# Mutating a minibinder against an N-acetyltransferase domain

The site on this N-acetyltransferase domain-containing protein posed a mixed chemical problem. Aromatic and aliphatic side chains lay among acidic groups and exposed backbone, so a binder had to cover greasy surface without stranding polar atoms.

Target: MLDIRRASRHDALQTYAIRRQAILWQCTEAYDVALAQAWADVPFTEGYAALVAEHFHLACMGDTIVATGMLDLRSGELGALFVLPAFMGRGIARAMVEHLEGIARAEGLEAVNLDSTLNAAAFYRRCGYIGDALSVYQSPFGLELSCIPMRKVLVEV

Starting 63-residue minibinder: SKEEVIATIEELRGRKTDVETFKFLMGAWDYGVIDLEEFEEILEKYPEYAKLYRQAMKQYYTN

Structure prediction before any mutation:
């Protein structure tokens, strides 16, 4: 049975491990291998742990954390949607998106936005997100990652 | 301490880029020289580092 709950700071290392595995599994066909590796190797920092504590949710099967997702209620940004490779193809990513959108609606947000990797854009379109413009995220430390900004309006009618 | 970190930031600003000085600040937090509350107080004092912090955190968001 899949259960989705808020993360705490104690979960941060496990979420980082899930992120790393998912990136290395999913992104090497859409991105150069060296770039995917550099993105997966973005270090675990106090800033990352703080992000987990504040915004992350976990999808769990029993005692096993199998996926992450975050929603920043101030910006409306959905991010860090990663599924352990062995658990992919089971609708877990979609369940997390639906869970986070439910929270967004309950909190009164009119829309959710995200920056999709090139390989994930089709998935988000199936979830109702709109966006086809290519953009580039540039970190202050030299990472450059092509992405597709996307948005979903939650207020329907 | 927070005061020592601020003093070092002021010295570095005279001869280093904002990114280089921001790296020092992040390191001070990572190595426990300052805690989260102190880090946030420093970001309030230096909007340029608050901007760099927000930009850096996006590297964890993309999916």
């Amino acid at each position: 049975m899949l259960d989705i709950r808020r993360a705490s700071r104690h979960d941060a290392l496990q979420t980082y491990a899930i992120r790393r595995q998912a990136i290395l599994w999913q992104c090497t066909e859409a991105y150069d291998v060296a770039l995917a590796q550099a993105w997966a190797d973005v270090p675990f920092t106090e800033g990352y742990a703080a992000l987990v504590a504040e915004h992350f949710h976990l999808a769990c099967m029993g005692d096993t954390i199998v996926a992450t997702g975050m929603l920043d209620l101030r910006s409306g940004e959905l991010g860090a949607l990663f599924v352990l490779p062995a658990f992919m193809g089971r609708g877990i990513a979609r369940a997390m998106v639906e869970h986070l959108e439910g929270i967004a609606r309950a909190e009164g947000l009119e829309a959710v936005n995200l920056d999709s990797t090139l390989n994930a854009a089709a998935f988000y379109r199936r979830c109702g997100y709109i966006g086809d413009a290519l953009s580039v995220y540039q970190s202050p430390f030299g990472l450059e990652l092509s992405c597709i900004p996307m948005r979903k309006v939650l207020v329907e009618v | 301490s927070k005061e020592e970190v601020i003093a070092t930031i002021e010295e570095l600003r005279g001869r280093k880029t904002d990114v280089e000085t921001f790296k020092f600040l992040m390191g001070a937090w990572d190595y426990g020289v300052i805690d989260l509350e102190e880090f946030e107080e420093i970001l309030e004092k230096y909007p340029e580092y608050a901007k760099l912090y927000r930009q850096a955190m996006k590297q964890y968001y993309t999916n």

All structures and binding effects here were computed, not measured, and may be mistaken. Each mutant was compared with the parent sequence, meaning the best design up to that point.

## 1. D30Y

Binder D30, in helix 2, hydrogen-bonded to the backbone of target E46. On a quick pass, D30Y seemed to hurt predicted binding badly. No reliable pose emerged, perhaps because a bulky ring could not replace a short carboxylate at the backbone.

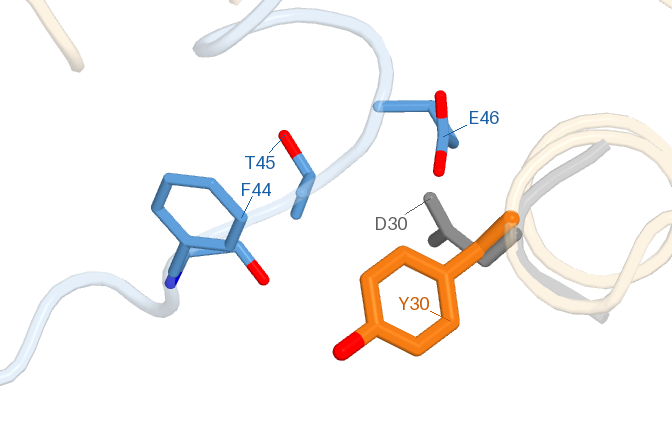
D30Y overlaid on the parent pose near target F44, T45 and E46, with the old side chain gray, the new one orange and target residues blue. These views use one predicted model apiece and draw its polar contacts as dashes; the text counts only contacts that most of the models share.

## 2. Y60M

Binder Y60, in helix 4, lay against target V42, Y48 and L51 and hydrogen-bonded to T45 and the P43 backbone. Introduced into the binder, Y60M severely compromised predicted affinity. The complex could not be placed with confidence. Methionine lacked both ring and hydroxyl, and either could have mattered.

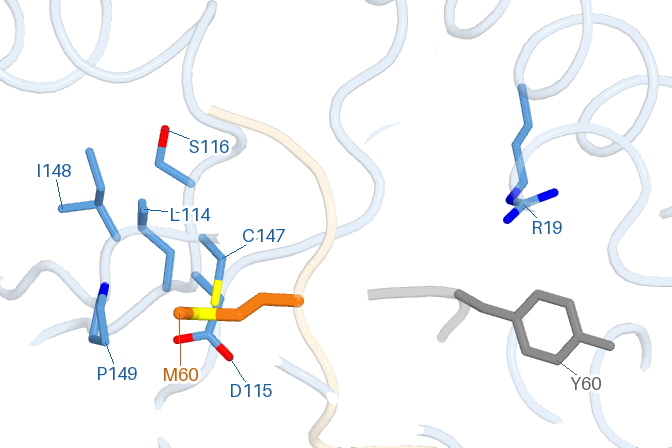
Y60M overlaid on the parent pose, with target R19, D115, S116 and C147.

## 3. Q55R

Binder Q55, in helix 4, touched target P140 and hydrogen-bonded to Y137 and Q138. The takeaway for Q55R was that predicted binding held steady, so the parent stayed. Arginine reproduced these contacts, each hydrogen bond involving backbone on one side, and its charge found no apparent partner.

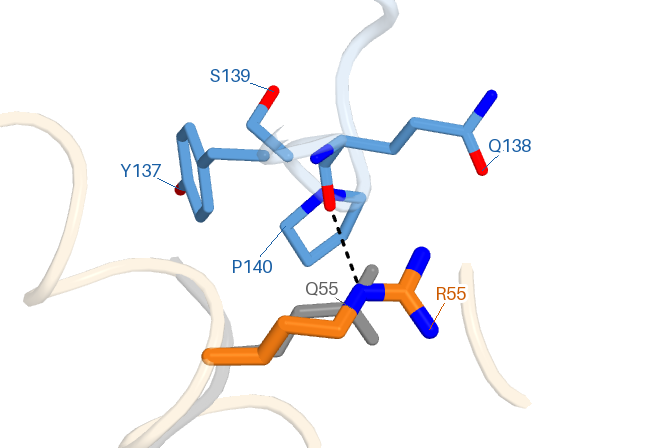
Q55R beside target Y137, Q138, S139 and P140.

## 4. N63S

The binder's C-terminal N63 sat against target G79, A80 and L81, hydrogen-bonding to A80, L81, D115, T117 and Y124. N63S was expected to improve binding and became the parent sequence. Serine kept bonds to L81, D115, T117 and Y124 and reached F82, while binder Y60 gained target R19 and binder T62 gained target T117. A shorter polar side chain probably let the tail settle more snugly.

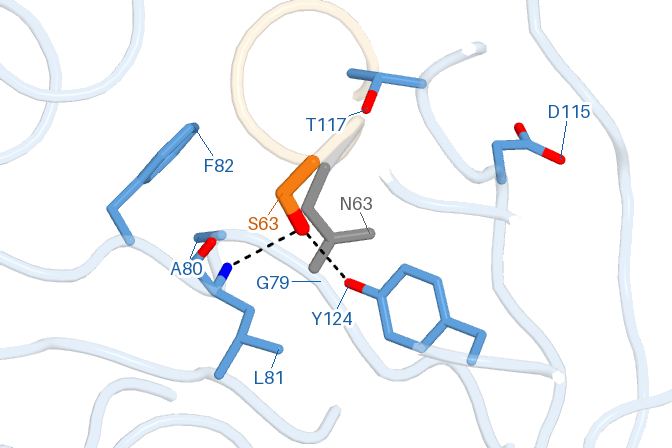
N63S among target A80, L81, F82, D115, T117 and Y124.

## 5. W29T

Binder W29, in helix 2, covered target E46, G47 and A50. For W29T, predicted affinity was far lower than the parent's. Threonine only grazed E46 and the binder shifted, costing Q55 its bond to target Q138 and Y60 its contacts with target T45 and L51. The broad indole may have braced the whole arrangement.

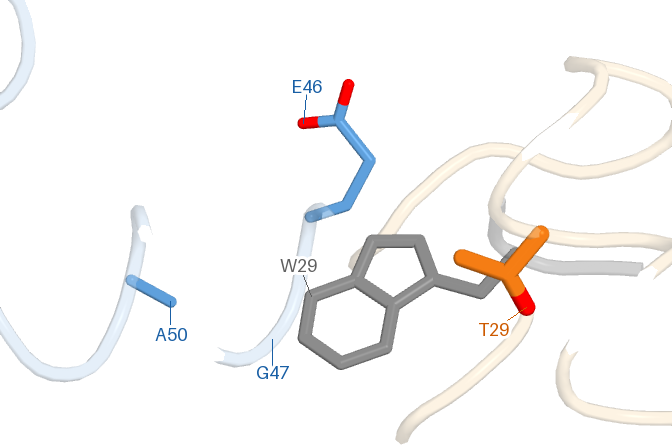
W29T facing target E46, G47 and A50.

## 6. Q59P

Binder Q59, in helix 4, touched target V42 and Y137 and hydrogen-bonded through its backbone to W39 and Y137. A first look at Q59P showed much weaker predicted binding. Proline picked up target R19 and L143 but lost V42 and Y137, and neighboring contacts rearranged. Its ring, which removes the backbone NH, probably distorted the helix end.

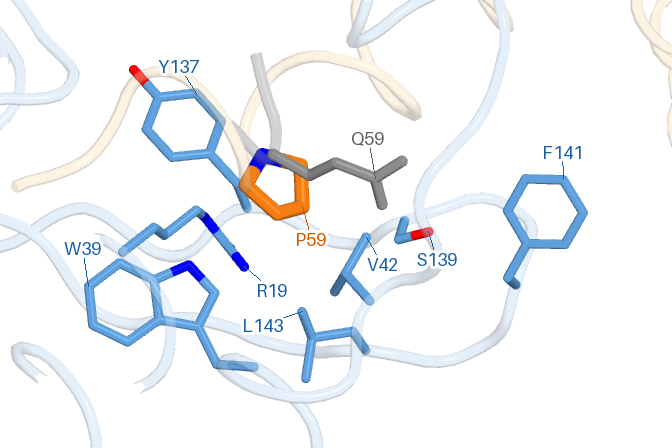
Q59P with target R19, W39, V42, Y137 and L143.

## 7. Y61I

Binder Y61, at the end of helix 4, rested on target L51, M70 and E77 and paired backbones with A80. Once introduced, Y61I improved predicted affinity and was carried forward. Isoleucine kept those contacts. Binder K58 gained a salt bridge to target D115, which binder T62 now touched too, although T62 lost target W39 and Y60 lost target R19 and L51. The compact side chain may have fitted better, but the contacts alone did not settle why.

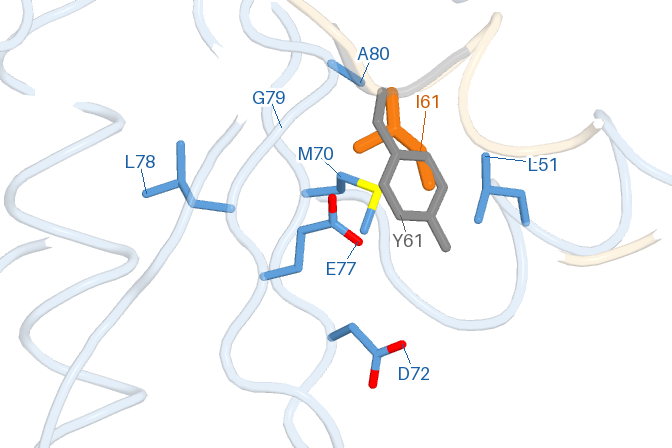
Y61I near target L51, M70, E77 and A80.

## 8. Y60K

Binder Y60 still touched target V42 and Y48 and bonded to P43 and T45. The upshot for Y60K was a sharp deterioration in predicted binding, with no dependable pose. A flexible, charged chain was presumably ill suited to this partly greasy spot.

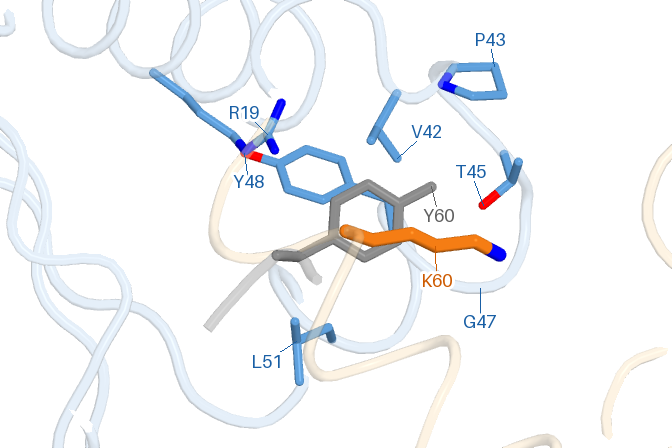
Y60K overlaid on the parent pose near target V42, P43, T45 and Y48.

## 9. W29T

This mutation was repeated on the parent carrying N63S and Y61I, where binder W29 still covered target E46, G47 and A50. W29T was expected to weaken binding greatly. This time no trustworthy pose was found, suggesting that the altered tail had not relieved the need for the indole.

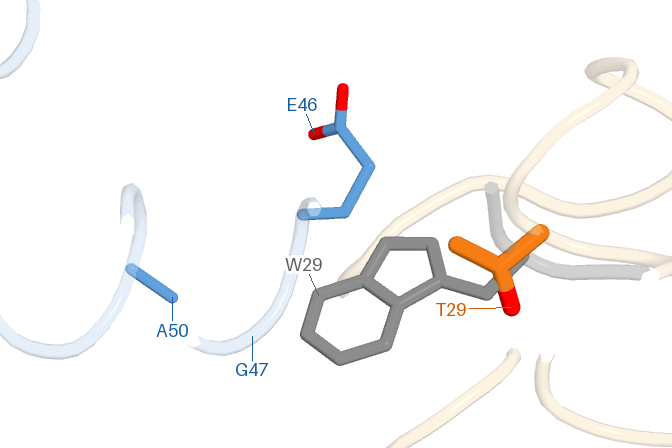
W29T overlaid on the parent pose by target E46, G47 and A50.

## 10. S63T

Binder S63 nestled against target A80, L81 and F82, bonding to Y124 and the A80, L81 and D115 backbones. Relative to the parent, S63T had far lower predicted affinity and no well-defined pose. Threonine retained the hydroxyl, so branching close to the backbone, absent in both serine and asparagine, was the likely problem.

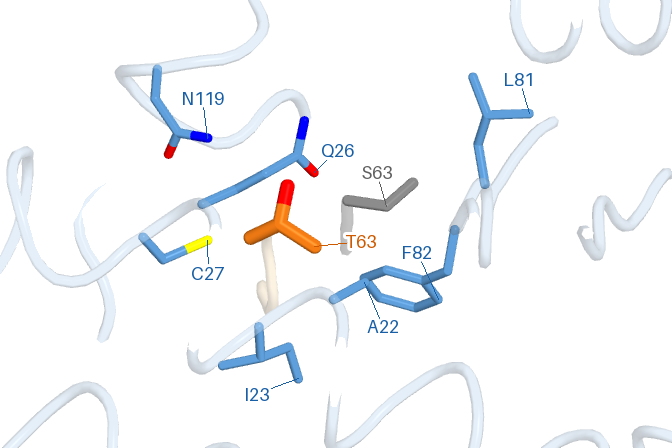
S63T overlaid on the parent pose, with target Q26, L81, F82 and N119.

## 11. W29F

Binder W29 spanned target E46, G47 and A50. At a glance, W29F seemed to hurt predicted binding heavily. Phenylalanine touched only E46, and binder L36 took up target A50. Aromatic character alone apparently could not replace tryptophan's reach.

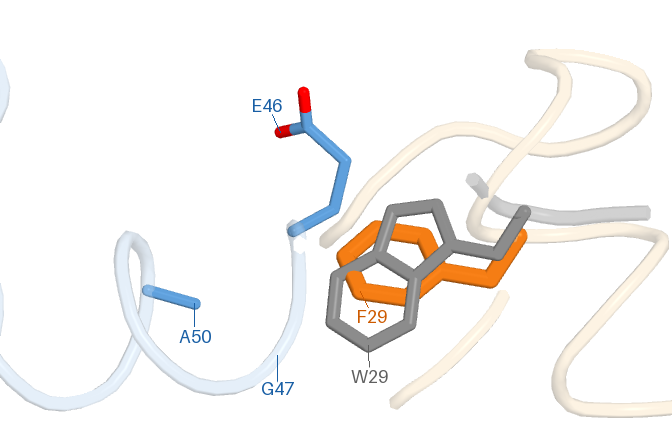
W29F facing target E46, G47 and A50.

## 12. Y60L

Binder Y60 combined packing on target V42 and Y48 with hydrogen bonds to P43 and T45. Placed in the binder, Y60L left predicted affinity badly compromised and the pose unresolved. Leucine offered hydrophobic bulk but probably missed the polar partners.

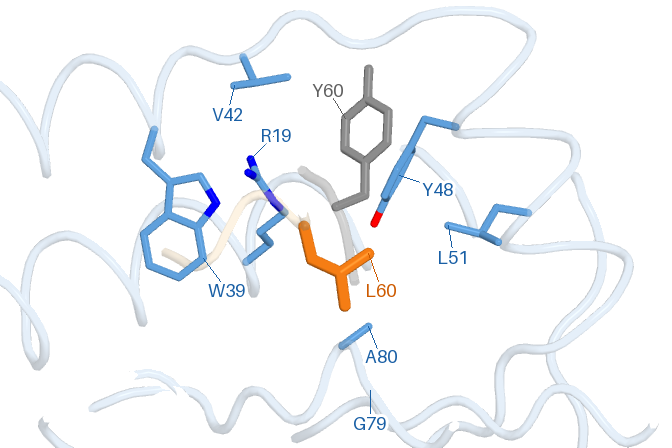
Y60L overlaid on the parent pose near target V42, Y48 and L51.

## 13. Y60F

This mutation removed only the hydroxyl of binder Y60, whose side chain bonded to target P43 and T45. The takeaway for Y60F was that predicted binding deteriorated steeply, without a credible pose. Since the ring remained, this was the clearest sign that the hydroxyl mattered.

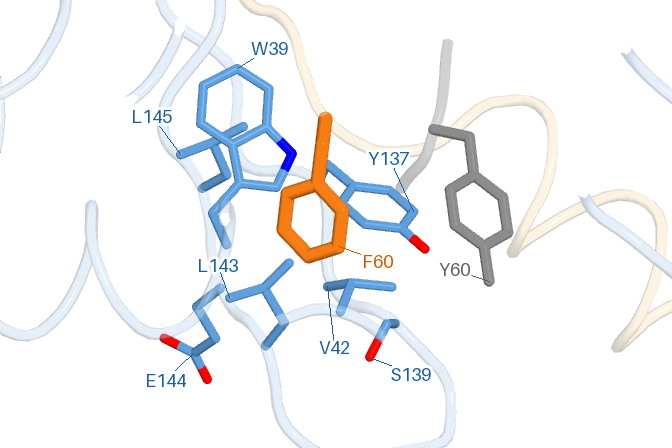
Y60F overlaid on the parent pose, with target W39, V42, Y137 and L143.

## 14. Y53L

Binder Y53, in helix 4, only brushed target G47. Y53L was expected to weaken binding drastically, and no convincing pose formed. So light a contact did not explain the loss; the tyrosine may have supported the binder's own fold.

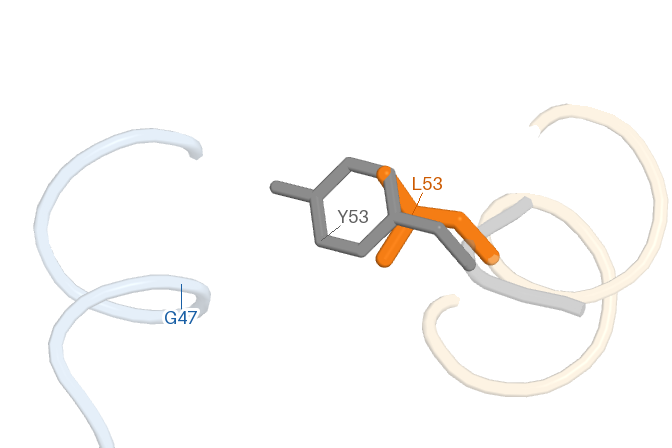
Y53L near target G47.

## 15. S63A

Binder S63 hydrogen-bonded to target A80, L81, D115 and Y124. Against the parent, predicted affinity for S63A was much lower. The binder moved, leaving alanine in faint contact with target Q26, V83, M88, A93 and F123. Without a polar side chain, the tail apparently lost its anchor.

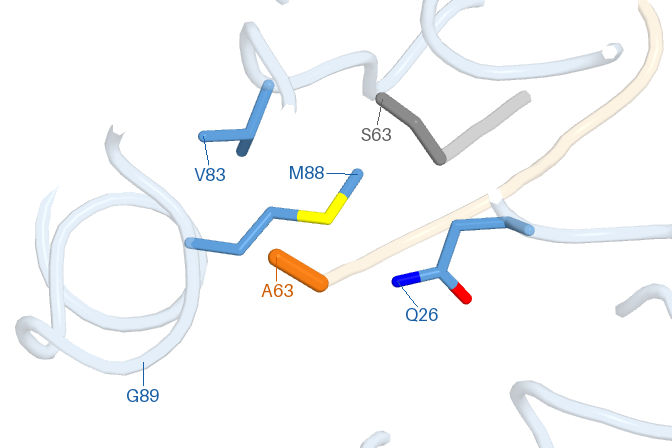
S63A with the old binder overlaid on the new pose, near target Q26, V83, M88 and G89.

## 16. Q59E

Binder Q59 lay against target V42 and Y137, its backbone now bonding to R19, W39 and Y137. On a quick pass, Q59E seemed neutral for predicted binding and was not kept. Glutamate preserved these contacts and added a hydrogen bond to target S139, whose value may have been offset by the cost of partly burying a charge.

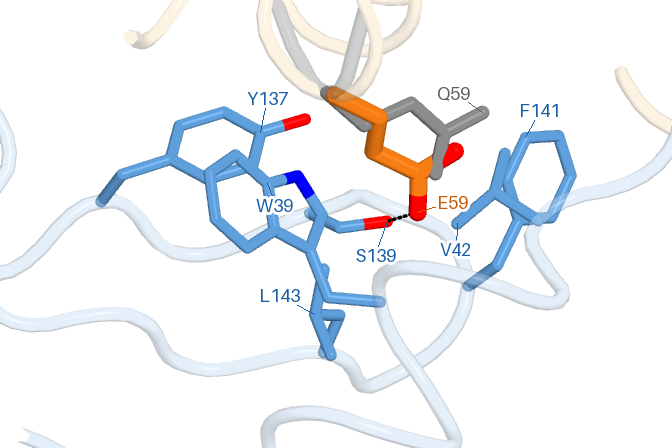
Q59E with target W39, V42, Y137 and S139.

## 17. T62I

Binder T62, in the terminal loop, touched target D115 and L145. Introduced there, T62I improved predicted affinity and became the parent sequence. Isoleucine held both contacts and extended to target W39 and Y137. It kept threonine's branching while trading the hydroxyl for hydrocarbon, which likely suited these aromatic neighbors.

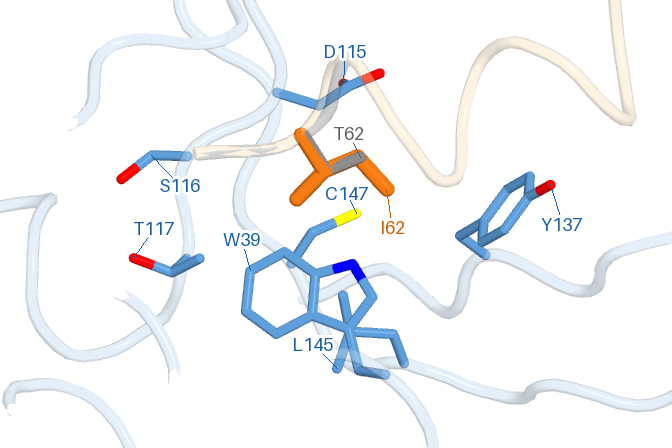
T62I among target W39, D115, Y137 and L145.

## 18. W29H

In the new parent, binder W29 again covered target E46, G47 and A50. The upshot for W29H was that predicted binding deteriorated. Histidine reached only E46, while binder L36, Y53 and Y60 picked up target A50, G47 and R19, respectively. Like phenylalanine, it was probably too small to span the patch.

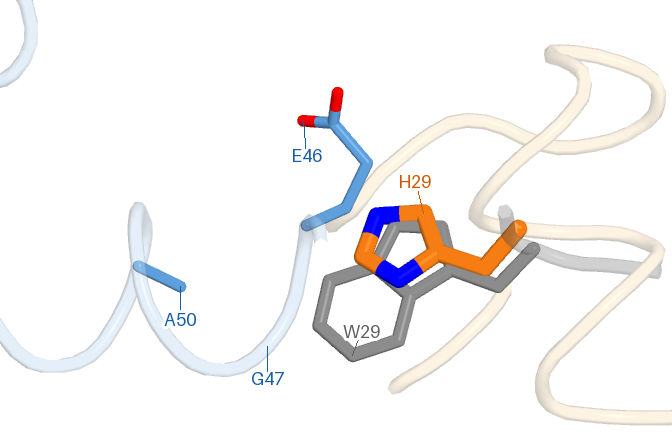
W29H facing target E46, G47 and A50.

## 19. F22N

Binder F22, in helix 2, leaned on target F141. F22N was expected to weaken binding substantially. Asparagine scarcely reached F141, and a new contact there from binder V19 did not compensate. Losing the packing between the two aromatic rings was the probable cause.

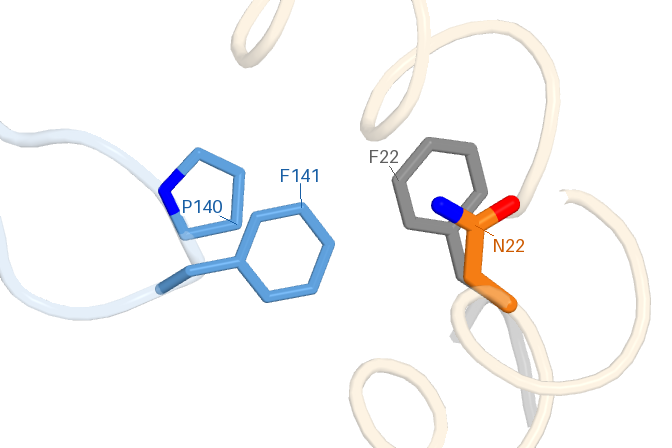
F22N beside target P140 and F141.

## The final design and the target's preferences

The best design carried N63S, Y61I and T62I. It was predicted to bind far better than the starting sequence, with a confidently modelled interface.

Final sequence: SKEEVIATIEELRGRKTDVETFKFLMGAWDYGVIDLEEFEEILEKYPEYAKLYRQAMKQYIIS

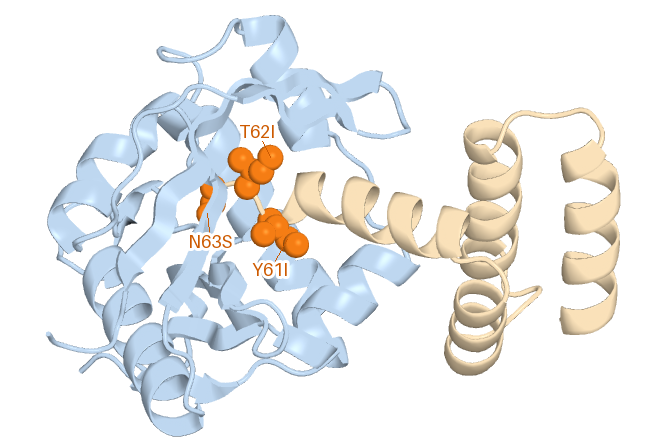
The final complex, with the target pale blue, the binder pale orange and side chains that differ from the start as orange spheres.

The predictions favored a closely fitted C-terminus: isoleucine at binder position 61 against target L51 and M70, isoleucine at 62 among target W39, Y137 and L145, and a small, unbranched hydroxyl at 63 by target L81 and Y124. Binder position 60 called for tyrosine, with its ring on target V42 and Y48 and its hydroxyl toward P43 and T45.

In helix 2, the models preferred binder W29 across target E46, G47 and A50, binder F22 against target F141, and binder D30 at the target E46 backbone, although the last two each faced only one alternative. Binder Y53 was also worth keeping despite its slight contact.

Binder positions 55 and 59 accepted arginine and glutamate, respectively, without predicted gain. The predictions argued against proline at 59, smaller side chains at 29, loss of the hydroxyl at 60, and either alanine or threonine at 63.